# Antibody replacements against an Actinacidiphila SH3 domain-containing protein

The target was an SH3 domain-containing protein from Actinacidiphila.

Target sequence: MRLAATAATLGAAALIAGLGTVSAQAATTSVVTPNACENFTHPNNSSATYLTNTGTKNMYSGAESSCGVTGYLNPGNIFDAYCWHGNAAGQEWIYGLNSSTGKAGWVYAPSIVKVSGTLNPCNG

Starting antibody Fv, numbered sequentially along each chain: VH: EVQLQQSGAEIVRSGASVKLSCAASGFTITTYKMHWVKQRPEQGLEWIGWIVPFNGFTAYAPKFQGKATMTADTSSNTAYLQLSRLTSEDTAVYFCNGVGLSRSRRAKSYWGQGTTLTVSS VL: DVLMTQTPLSLPVSLGDQASISCRSSQSLLNDVGNSALEWYLQKPGQSPKLLIYKASNRFSGVPDRFSGSGSGTDFTLKISRVEAEDLGVYYCFQRFGQPHTFGGGTKLEIK

Predicted starting complex, target first:
């Protein structure tokens, strides 16, 4: 038996007349999905560099923890920060480059410590 | 001018410990990564490890774990290398090297003049 | 550990000659943005090492343009287009891609 979506679709069609479907298709409830990945424009407008204050930190594809992990900031890795963004949940996130690995991504700002330079907002 | 000034030559008995210093002037070590490098007589260079004085993080080459201890004193702007249980294999010149953490200083690299350690039996 | 192999071990030249030194790593030093974490140093007798080249091909501040670095990944070359007396000494390649960071065995550049 193949998973090919052949059997499921035809079986449902055979029972459609039995359900006498209600036309209440507009009654779909909209559920706000928490933690939708928020990506934001991230110009390189800053001179700041950062390190982790404890252990290895995830780097993300957007300014939220629901985004995919694109890399890591290990102890001693130097993070060249491009800009900061306050996301819809009120968290501060920093986009930049891990200069040790070459990975770029968003890092949760409270998890890293500035060691030089100035950090500007991503829309500034 | 910018300098890394290392402590003077040491002659120390086998089995003892020694603490070598690397004092920075012209820059602040908290904005640098401080490396240590060993060179035995007529031999090549070996990387010992680094310390980031800003947060105290260290990394050591495996052969120096348990042998070397790197520390830094940010108030005196000085990095230290302590070597324990000295043997003749520890007889070498020891260099410190500072590499900038900022983007503008990333290409900055400063070397101390080296400290000669001689381990007598 | 990343093994760094330099050739030759000794390179006798005449002043004005071109010199070429090879460094090969046991693993790629290439990062995700296309830079190789490879440095070249010169150590003159009785002196500390001096940085010449970083990221495989970038000359450090104050290094004469007769020095050039090339290569990527695992194979790297340092060239000196016209050797001068001040260029004599031992050349080392050094990788900072992986820990432990490691030096090559050195190449002694000397006048024949």
């Amino acid at each position: 038996m193949r998973l090919a979506a052949t059997a499921a679709t035809l079986g449902a069609a055979a029972l459609i007349a039995g359900l006498g479907t209600v036309s209440a298709q507009a009654a779909t409830t909209s559920v706000v999905t928490p933690n939708a990945c928020e990506n934001f424009t991230h110009p390189n407008n800053s001179s700041a560099t950062y390190l982790t204050n404890t252990g290895t930190k995830n780097m993300y594809s957007g300014a939220e923890s629901s985004c995919g992990v694109t890399g890591y900031l290990n102890p001693g890795n130097i993070f060249d920060a491009y800009c900061w963004h306050g996301n819809a949940a009120g968290q501060e996130w920093i986009y930049g480059l891990n200069s040790s690995t070459g990975k770029a991504g968003w890092v949760y700002a409270p998890s890293i410590v500035k060691v030089s330079g100035t950090l500007n907002p991503c829309n500034g | 001018e910018v300098q890394l000034q290392q402590s003077g030559a040491e002659i120390v008995r086998s089995g003892a410990s020694v603490k070598l210093s690397c004092a920075a002037s012209g820059f602040t070590i908290t904005t640098y990564k401080m490396h240590w490098v060993k060179q035995r007589p007529e031999q090549g260079l070996e990387w010992i490890g680094w310390i980031v004085p800003f947060n105290g993080f260290t990394a050591y080459a495996p052969k120096f774990q348990g042998k070397a201890t790197m520390t830094a004193d940010t108030s005196s702007n000085t990095a230290y290398l302590q070597l324990s249980r000295l043997t003749s294999e520890d007889t070498a010149v020891y260099f410190c090297n500072g590499v900038g953490l900022s983007r503008s200083r990333r290409a900055k690299s400063y070397w101390g003049q080296g400290t000669t350690l001689t381990v007598s039996s | 550990d990343v093994l760094m192999t330099q050739t030759p071990l000794s390179l006798p030249v005449s002043l004005g000659d071109q010199a070429s030194i090879s460094c090969r790593s046991s693993q790629s030093l290439l990062n995700d943005v296309g830079n190789s974490a490879l440095e070249w140093y010169l150590q003159k007798p009785g002196q500390s090492p001096k940085l010449l080249i970083y990221k495989a091909s970038n000359r450090f501040s104050g290094v004469p343009d007769r020095f050039s670095g090339s290569g990527s990944g695992t194979d790297f070359t340092l060239k000196i287009s016209r050797v001068e007396a001040e260029d004599l000494g031992v050349y080392y390649c050094f990788q900072r891609f992986g820990q432990p960071h490691t030096f090559g065995g050195g190449t002694k550049l000397e006048i024949k």

All structures were computer models, and all effects on binding were predicted from them rather than measured.

Step 1. Heavy leucine 101 went to glycine, heavy serine 102 to aspartate and heavy arginine 106 to asparagine. Leu101 had rested on target Ile78 and Val115, Ser102 had grazed target Thr49 and Ser116, and Arg106 had formed a salt bridge with target Asp80 and a hydrogen bond with Ser99. The variant ranked far lower than its parent, the starting design, and could not be placed confidently. Losing both a hydrophobic contact and a charge pair may explain this.

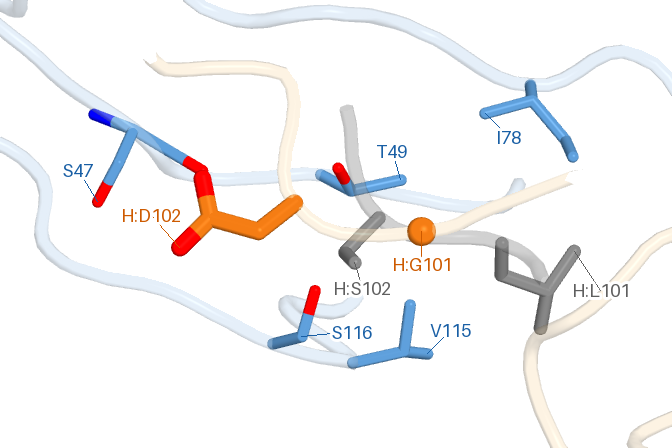
Heavy leucine 101 to glycine and serine 102 to aspartate, with old side chains gray, new ones orange, and target residues including Thr49, Ile78 and Val115 blue. Only one of the repeated predictions is pictured each time, with dashes for its possible hydrogen bonds; the text goes by what most predictions agree on, which may be fewer bonds.

Step 2. Heavy arginine 106 to isoleucine was paired with light phenylalanine 97 to histidine. Arg106 had engaged target Asp80 and Ser99, while Phe97 had no stable contact. This design ranked higher and became the parent. Neither new residue touched the target consistently, but heavy Arg105 now lay against target Ile78, and target Thr49 gained packing from heavy Arg103 and a hydrogen bond from the heavy Leu101 backbone. The benefit may have come from the surrounding loop settling differently.

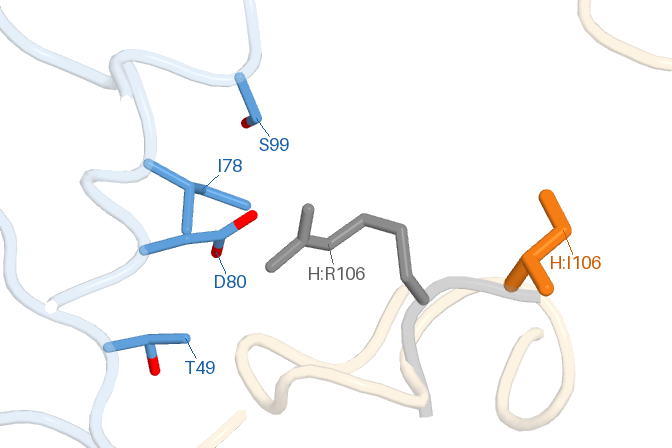
Heavy arginine 106 to isoleucine, with target Thr49, Ile78, Asp80 and Ser99.

Step 3. The heavy chain took valine 52 to leucine, asparagine 55 to isoleucine and arginine 103 to lysine. Val52 had leaned on target Leu51, and Asn55 had brushed target Thr52. Arg103 had hydrogen-bonded to target Asn44 and the Ser46 and Ala81 backbones, touched Ser47 and Thr49, and formed a salt bridge with Asp80. Ranking higher, the combination was carried forward. Lys103 kept the hydrogen bonds without the salt bridge, Leu52 only skimmed target Leu51, and light Asp32 lost a salt bridge to target Lys103. Ile55, however, packed against target Asn53 and Pro75, and its added nonpolar contact may have outweighed those losses.

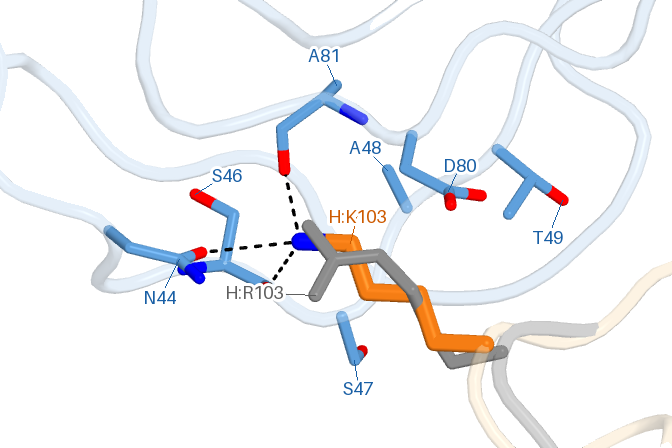
Heavy arginine 103 to lysine, with target Asn44, Ser46, Asp80 and Ala81.

Step 4. Heavy lysine 33 to glutamine came with two reversions, heavy lysine 103 to arginine and light histidine 97 to phenylalanine. Lys33 had bonded to the target Gly76 backbone and touched Ile78, heavy Lys103 had bonded to target Asn44, Ser46 and Ala81, and His97 had grazed target Ser100 and Thr101. The result ranked lower. Arg103 preserved the hydrogen bonds and Phe97 remained peripheral, but Gln33 lacked the Gly76 bond and heavy Arg105 lost its packing against target Ile78. Either loss could have contributed.

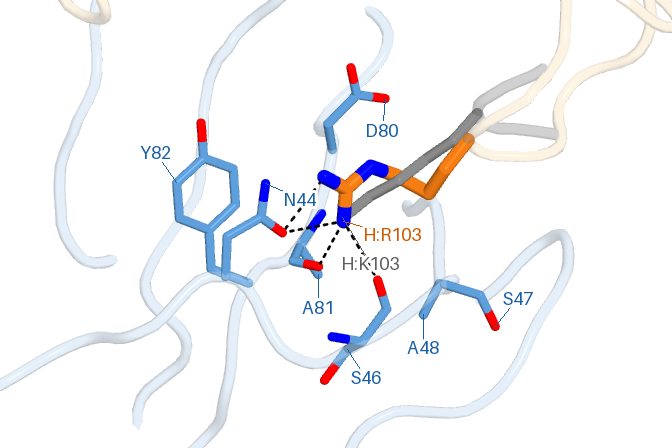
Heavy lysine 103 to arginine, with target Asn44, Ser46, Asp80 and Tyr82.

Step 5. The replacements were heavy phenylalanine 54 to tryptophan, heavy isoleucine 55 to serine and light aspartate 32 to valine. Phe54 had contacted target Leu51 and Val115, and Ile55 target Asn53 and Pro75. Asp32 had lain along target residues 102 to 104, hydrogen-bonding to their backbone. This design ranked far below the parent. No reliable pose emerged, but serine offers less nonpolar surface, valine's side chain cannot hydrogen-bond, and tryptophan may have been too bulky.

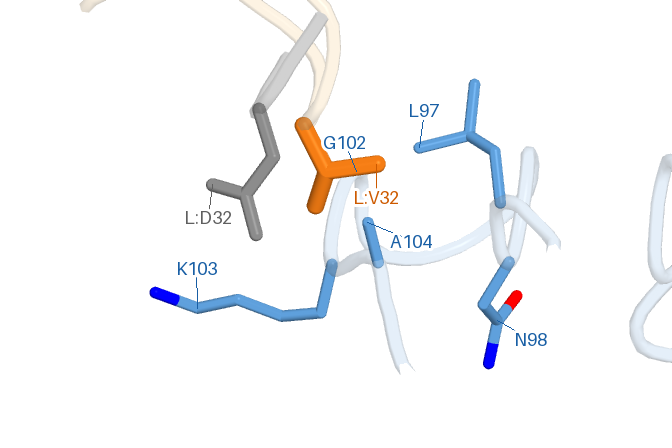
Light aspartate 32 to valine, overlaid on the parent's pose, with target Gly102, Lys103 and Ala104.

Step 6. Heavy lysine 33 to glutamine was combined with heavy leucine 52 to methionine and light phenylalanine 60 to alanine. Lys33 had engaged target Gly76 and Ile78, Leu52 had skimmed target Leu51, and Phe60 had no lasting contact. The variant ranked higher and took over as parent. Met52 settled against target Gly76, although Gln33 made only faint contact and heavy Phe54 lost its packing against target Leu51 and Val115. Flexible methionine may suit the exposed backbone at a glycine, but the contacts did not clearly explain the gain.

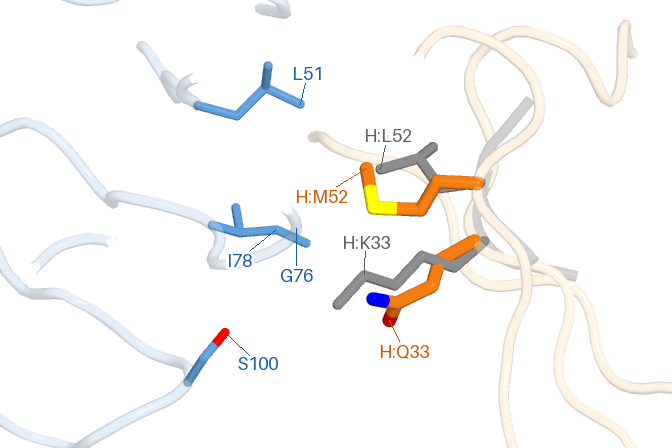
Heavy lysine 33 to glutamine and leucine 52 to methionine, with target Leu51, Gly76 and Ile78.

Step 7. Heavy methionine 52 went to asparagine, heavy lysine 103 to tyrosine and light aspartate 32 to glutamine. Met52 had covered target Gly76, the lysine had bonded to target Asn44, Ser46 and Ala81, and Asp32 to target Gly102 and Ala104. The design ranked much lower, and its placement was uncertain. A rigid ring may fit poorly where slender lysine reached backbone oxygens, though the other replacements could also have been responsible.

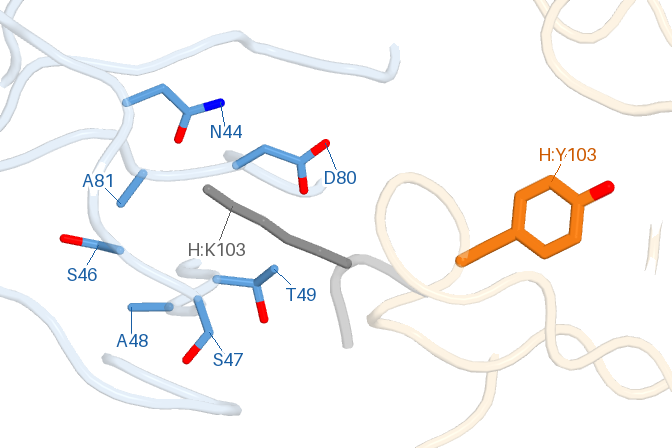
Heavy lysine 103 to tyrosine, overlaid on the parent's pose, with target Asn44, Ser46, Asp80 and Ala81.

Step 8. This step changed heavy leucine 101 to arginine, light aspartate 32 to arginine and light valine 33 to alanine. Leu101 had sat on target Ile78 and Val115, Asp32 along target residues 102 to 104, and Val33 on target Tyr82 and Leu97. It ranked far lower, with no dependable model of the complex. Plausibly, one arginine brought charge to a hydrophobic patch while the other faced repulsion from target Lys103.

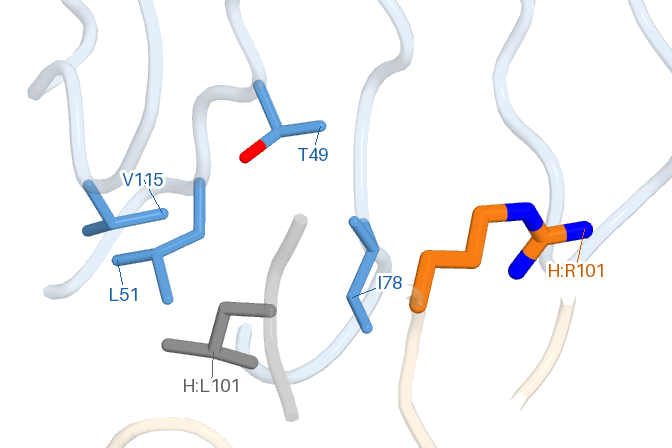
Heavy leucine 101 to arginine, overlaid on the parent's pose, with target Thr49, Leu51, Ile78 and Val115.

Step 9. Heavy arginine 105 to isoleucine accompanied light histidine 97 to asparagine. By now Arg105 packed against target Ile78, formed a salt bridge with Asp80 and hydrogen-bonded to Ser99, while His97 merely brushed target Ser100 and Thr101. The pair ranked far lower than the parent. Ile105 made no persistent contact, and Asn97 stayed marginal. Losing arginine, whose long stem and charged tip served different target residues, was the likelier cause.

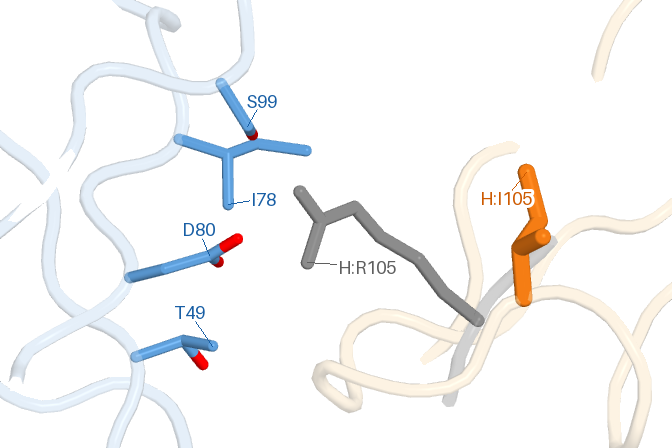
Heavy arginine 105 to isoleucine, with target Ile78, Asp80 and Ser99.

Step 10. In the heavy chain, tryptophan 50 went to tyrosine, serine 102 to glutamine and arginine 105 to asparagine. Trp50 had rested on target Gly76, Ser102 had grazed target Thr49 and Ser116, and Arg105 had held target Ile78, Asp80 and Ser99. The variant ranked lower. Asn105 lost those contacts and Gln102 added little, but Tyr50 hydrogen-bonded to the target Gly76 backbone. That bond, with new packing from heavy Thr31, Gln33 and Phe54, may have cushioned the loss of arginine.

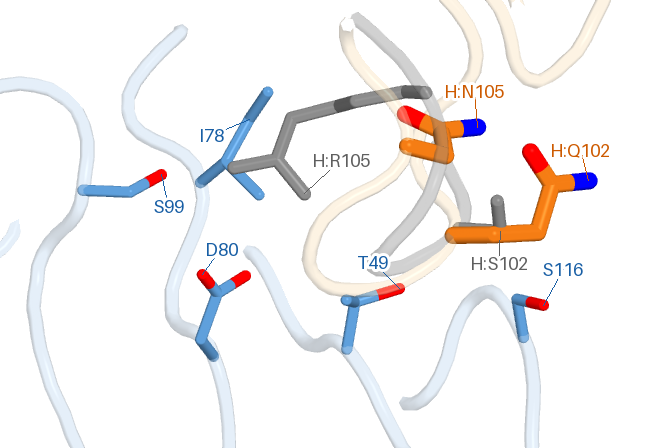
Heavy arginine 105 to asparagine and serine 102 to glutamine, with target Thr49, Asp80, Ser99 and Ser116.

Step 11. Heavy lysine 103 to glutamine was tried with heavy arginine 105 to tyrosine. Both old residues had touched target Asp80, the lysine by packing and the arginine through a salt bridge. A far lower ranking followed. Gln103 retained lysine's hydrogen bonds and added others to the target Ser47 and Ala48 backbones, but Tyr105 found no steady partner and heavy Trp50 lost its packing against target Gly76. Extra hydrogen bonds apparently could not make up for removing positive charge near target Asp80.

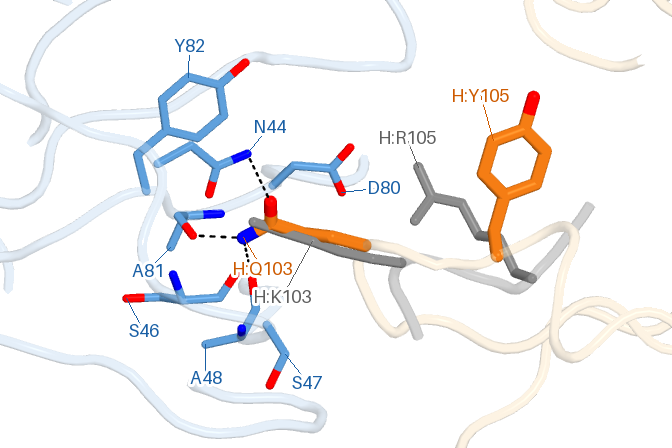
Heavy lysine 103 to glutamine and arginine 105 to tyrosine, with target Asn44, Ser47, Ala48 and Asp80.

Step 12. The heavy chain received glutamine 33 to asparagine, serine 102 to glycine and arginine 105 to threonine. Gln33 and Ser102 had touched the target only lightly, whereas Arg105 had engaged target Ile78, Asp80 and Ser99. The design ranked far lower and yielded no trustworthy pose. Short, neutral threonine probably could not stand in for arginine, and glycine may have loosened the loop.

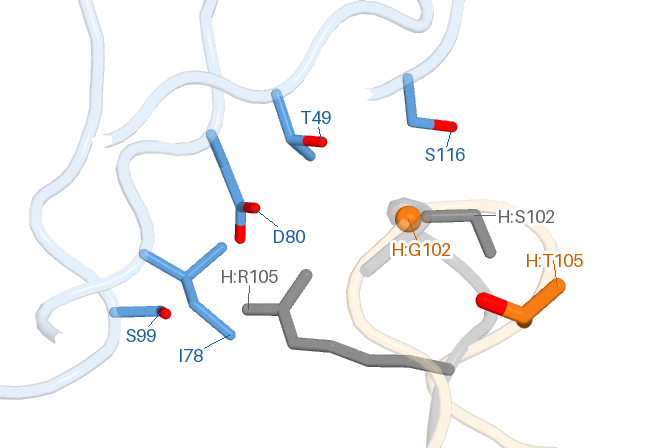
Heavy arginine 105 to threonine and serine 102 to glycine, overlaid on the parent's pose, with target Thr49, Ile78, Asp80 and Ser99.

Step 13. Heavy glutamine 33 to valine joined heavy leucine 101 to aspartate. Gln33 had skimmed target Gly76 and Ile78, and Leu101 had packed against target Ile78 and Val115. Against the parent, this ranked much lower. The pose was unresolved, but burying a carboxylate against nonpolar side chains would be expected to weaken binding.

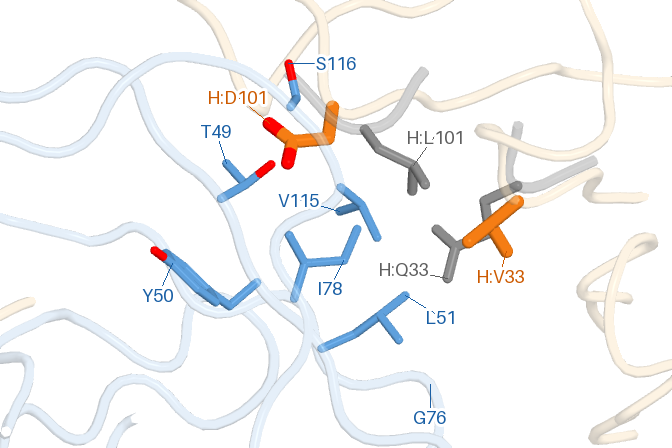
Heavy leucine 101 to aspartate and glutamine 33 to valine, overlaid on the parent's pose, with target Gly76, Ile78 and Val115.

Step 14. Heavy leucine 101 went to glycine, light asparagine 31 to glycine and light valine 33 to alanine. Leu101 had covered target Ile78 and Val115, Asn31 target Leu97 and Gly102, and Val33 target Tyr82 and Leu97. The variant ranked far lower and could not be positioned with confidence. Shrinking all three side chains probably removed too much packing surface.

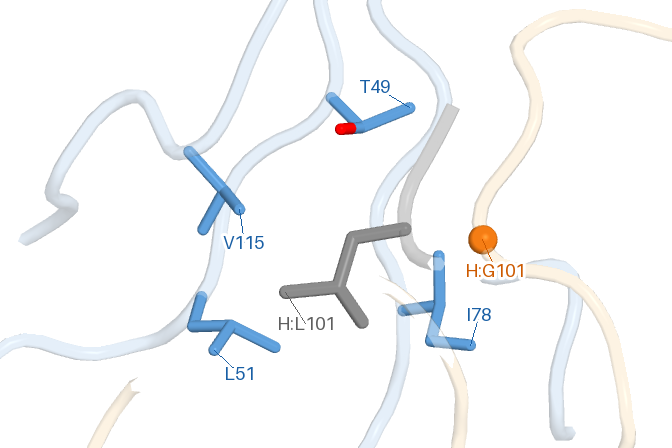
Heavy leucine 101 to glycine, with target Thr49, Leu51, Ile78 and Val115.

The best design was the one from step 6, which ranked far higher than the start and had a confidently predicted interface. It carried heavy Gln33, Met52, Ile55, Lys103 and Ile106, plus light Ala60 and His97.

Final sequence: VH: EVQLQQSGAEIVRSGASVKLSCAASGFTITTYQMHWVKQRPEQGLEWIGWIMPFIGFTAYAPKFQGKATMTADTSSNTAYLQLSRLTSEDTAVYFCNGVGLSKSRIAKSYWGQGTTLTVSS VL: DVLMTQTPLSLPVSLGDQASISCRSSQSLLNDVGNSALEWYLQKPGQSPKLLIYKASNRASGVPDRFSGSGSGTDFTLKISRVEAEDLGVYYCFQRHGQPHTFGGGTKLEIK

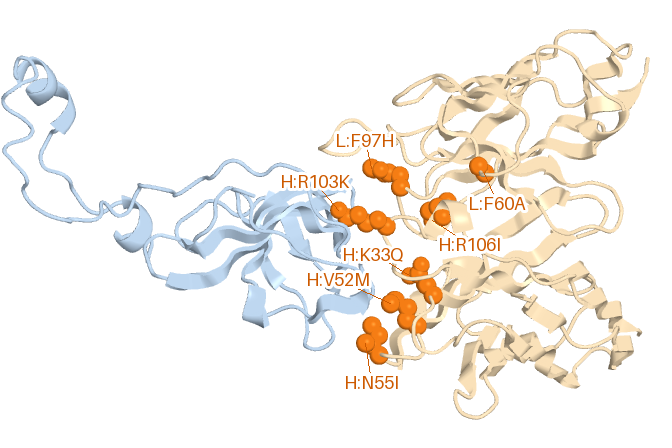
The final complex, with the target pale blue, the binder pale orange and side chains that differ from the start as orange spheres.

The predictions favored an interface built around the third heavy-chain binding loop. That meant a hydrophobic leucine at heavy 101 against target Ile78 and Val115, a long hydrogen-bond donor such as lysine at heavy 103 reaching target Asn44 and the Ser46 and Ala81 backbones, and arginine at heavy 105 spanning target Ile78, Asp80 and Ser99. Nonpolar heavy Trp50, Met52, Ile55 and Phe57 covered target Asn53, Pro75 and Gly76. Light Asn31 and Val33 supplied packing around target Leu97, while light Asp32 bonded to the target backbone at Gly102 and Ala104.

The predictions disfavored designs with glycine or a charge at heavy 101, any tested substitute for heavy Arg105 or light Asp32, or alanine at light 33. Because replacements always came in groups, each of these preferences is an inference, best supported at heavy 101 and 105.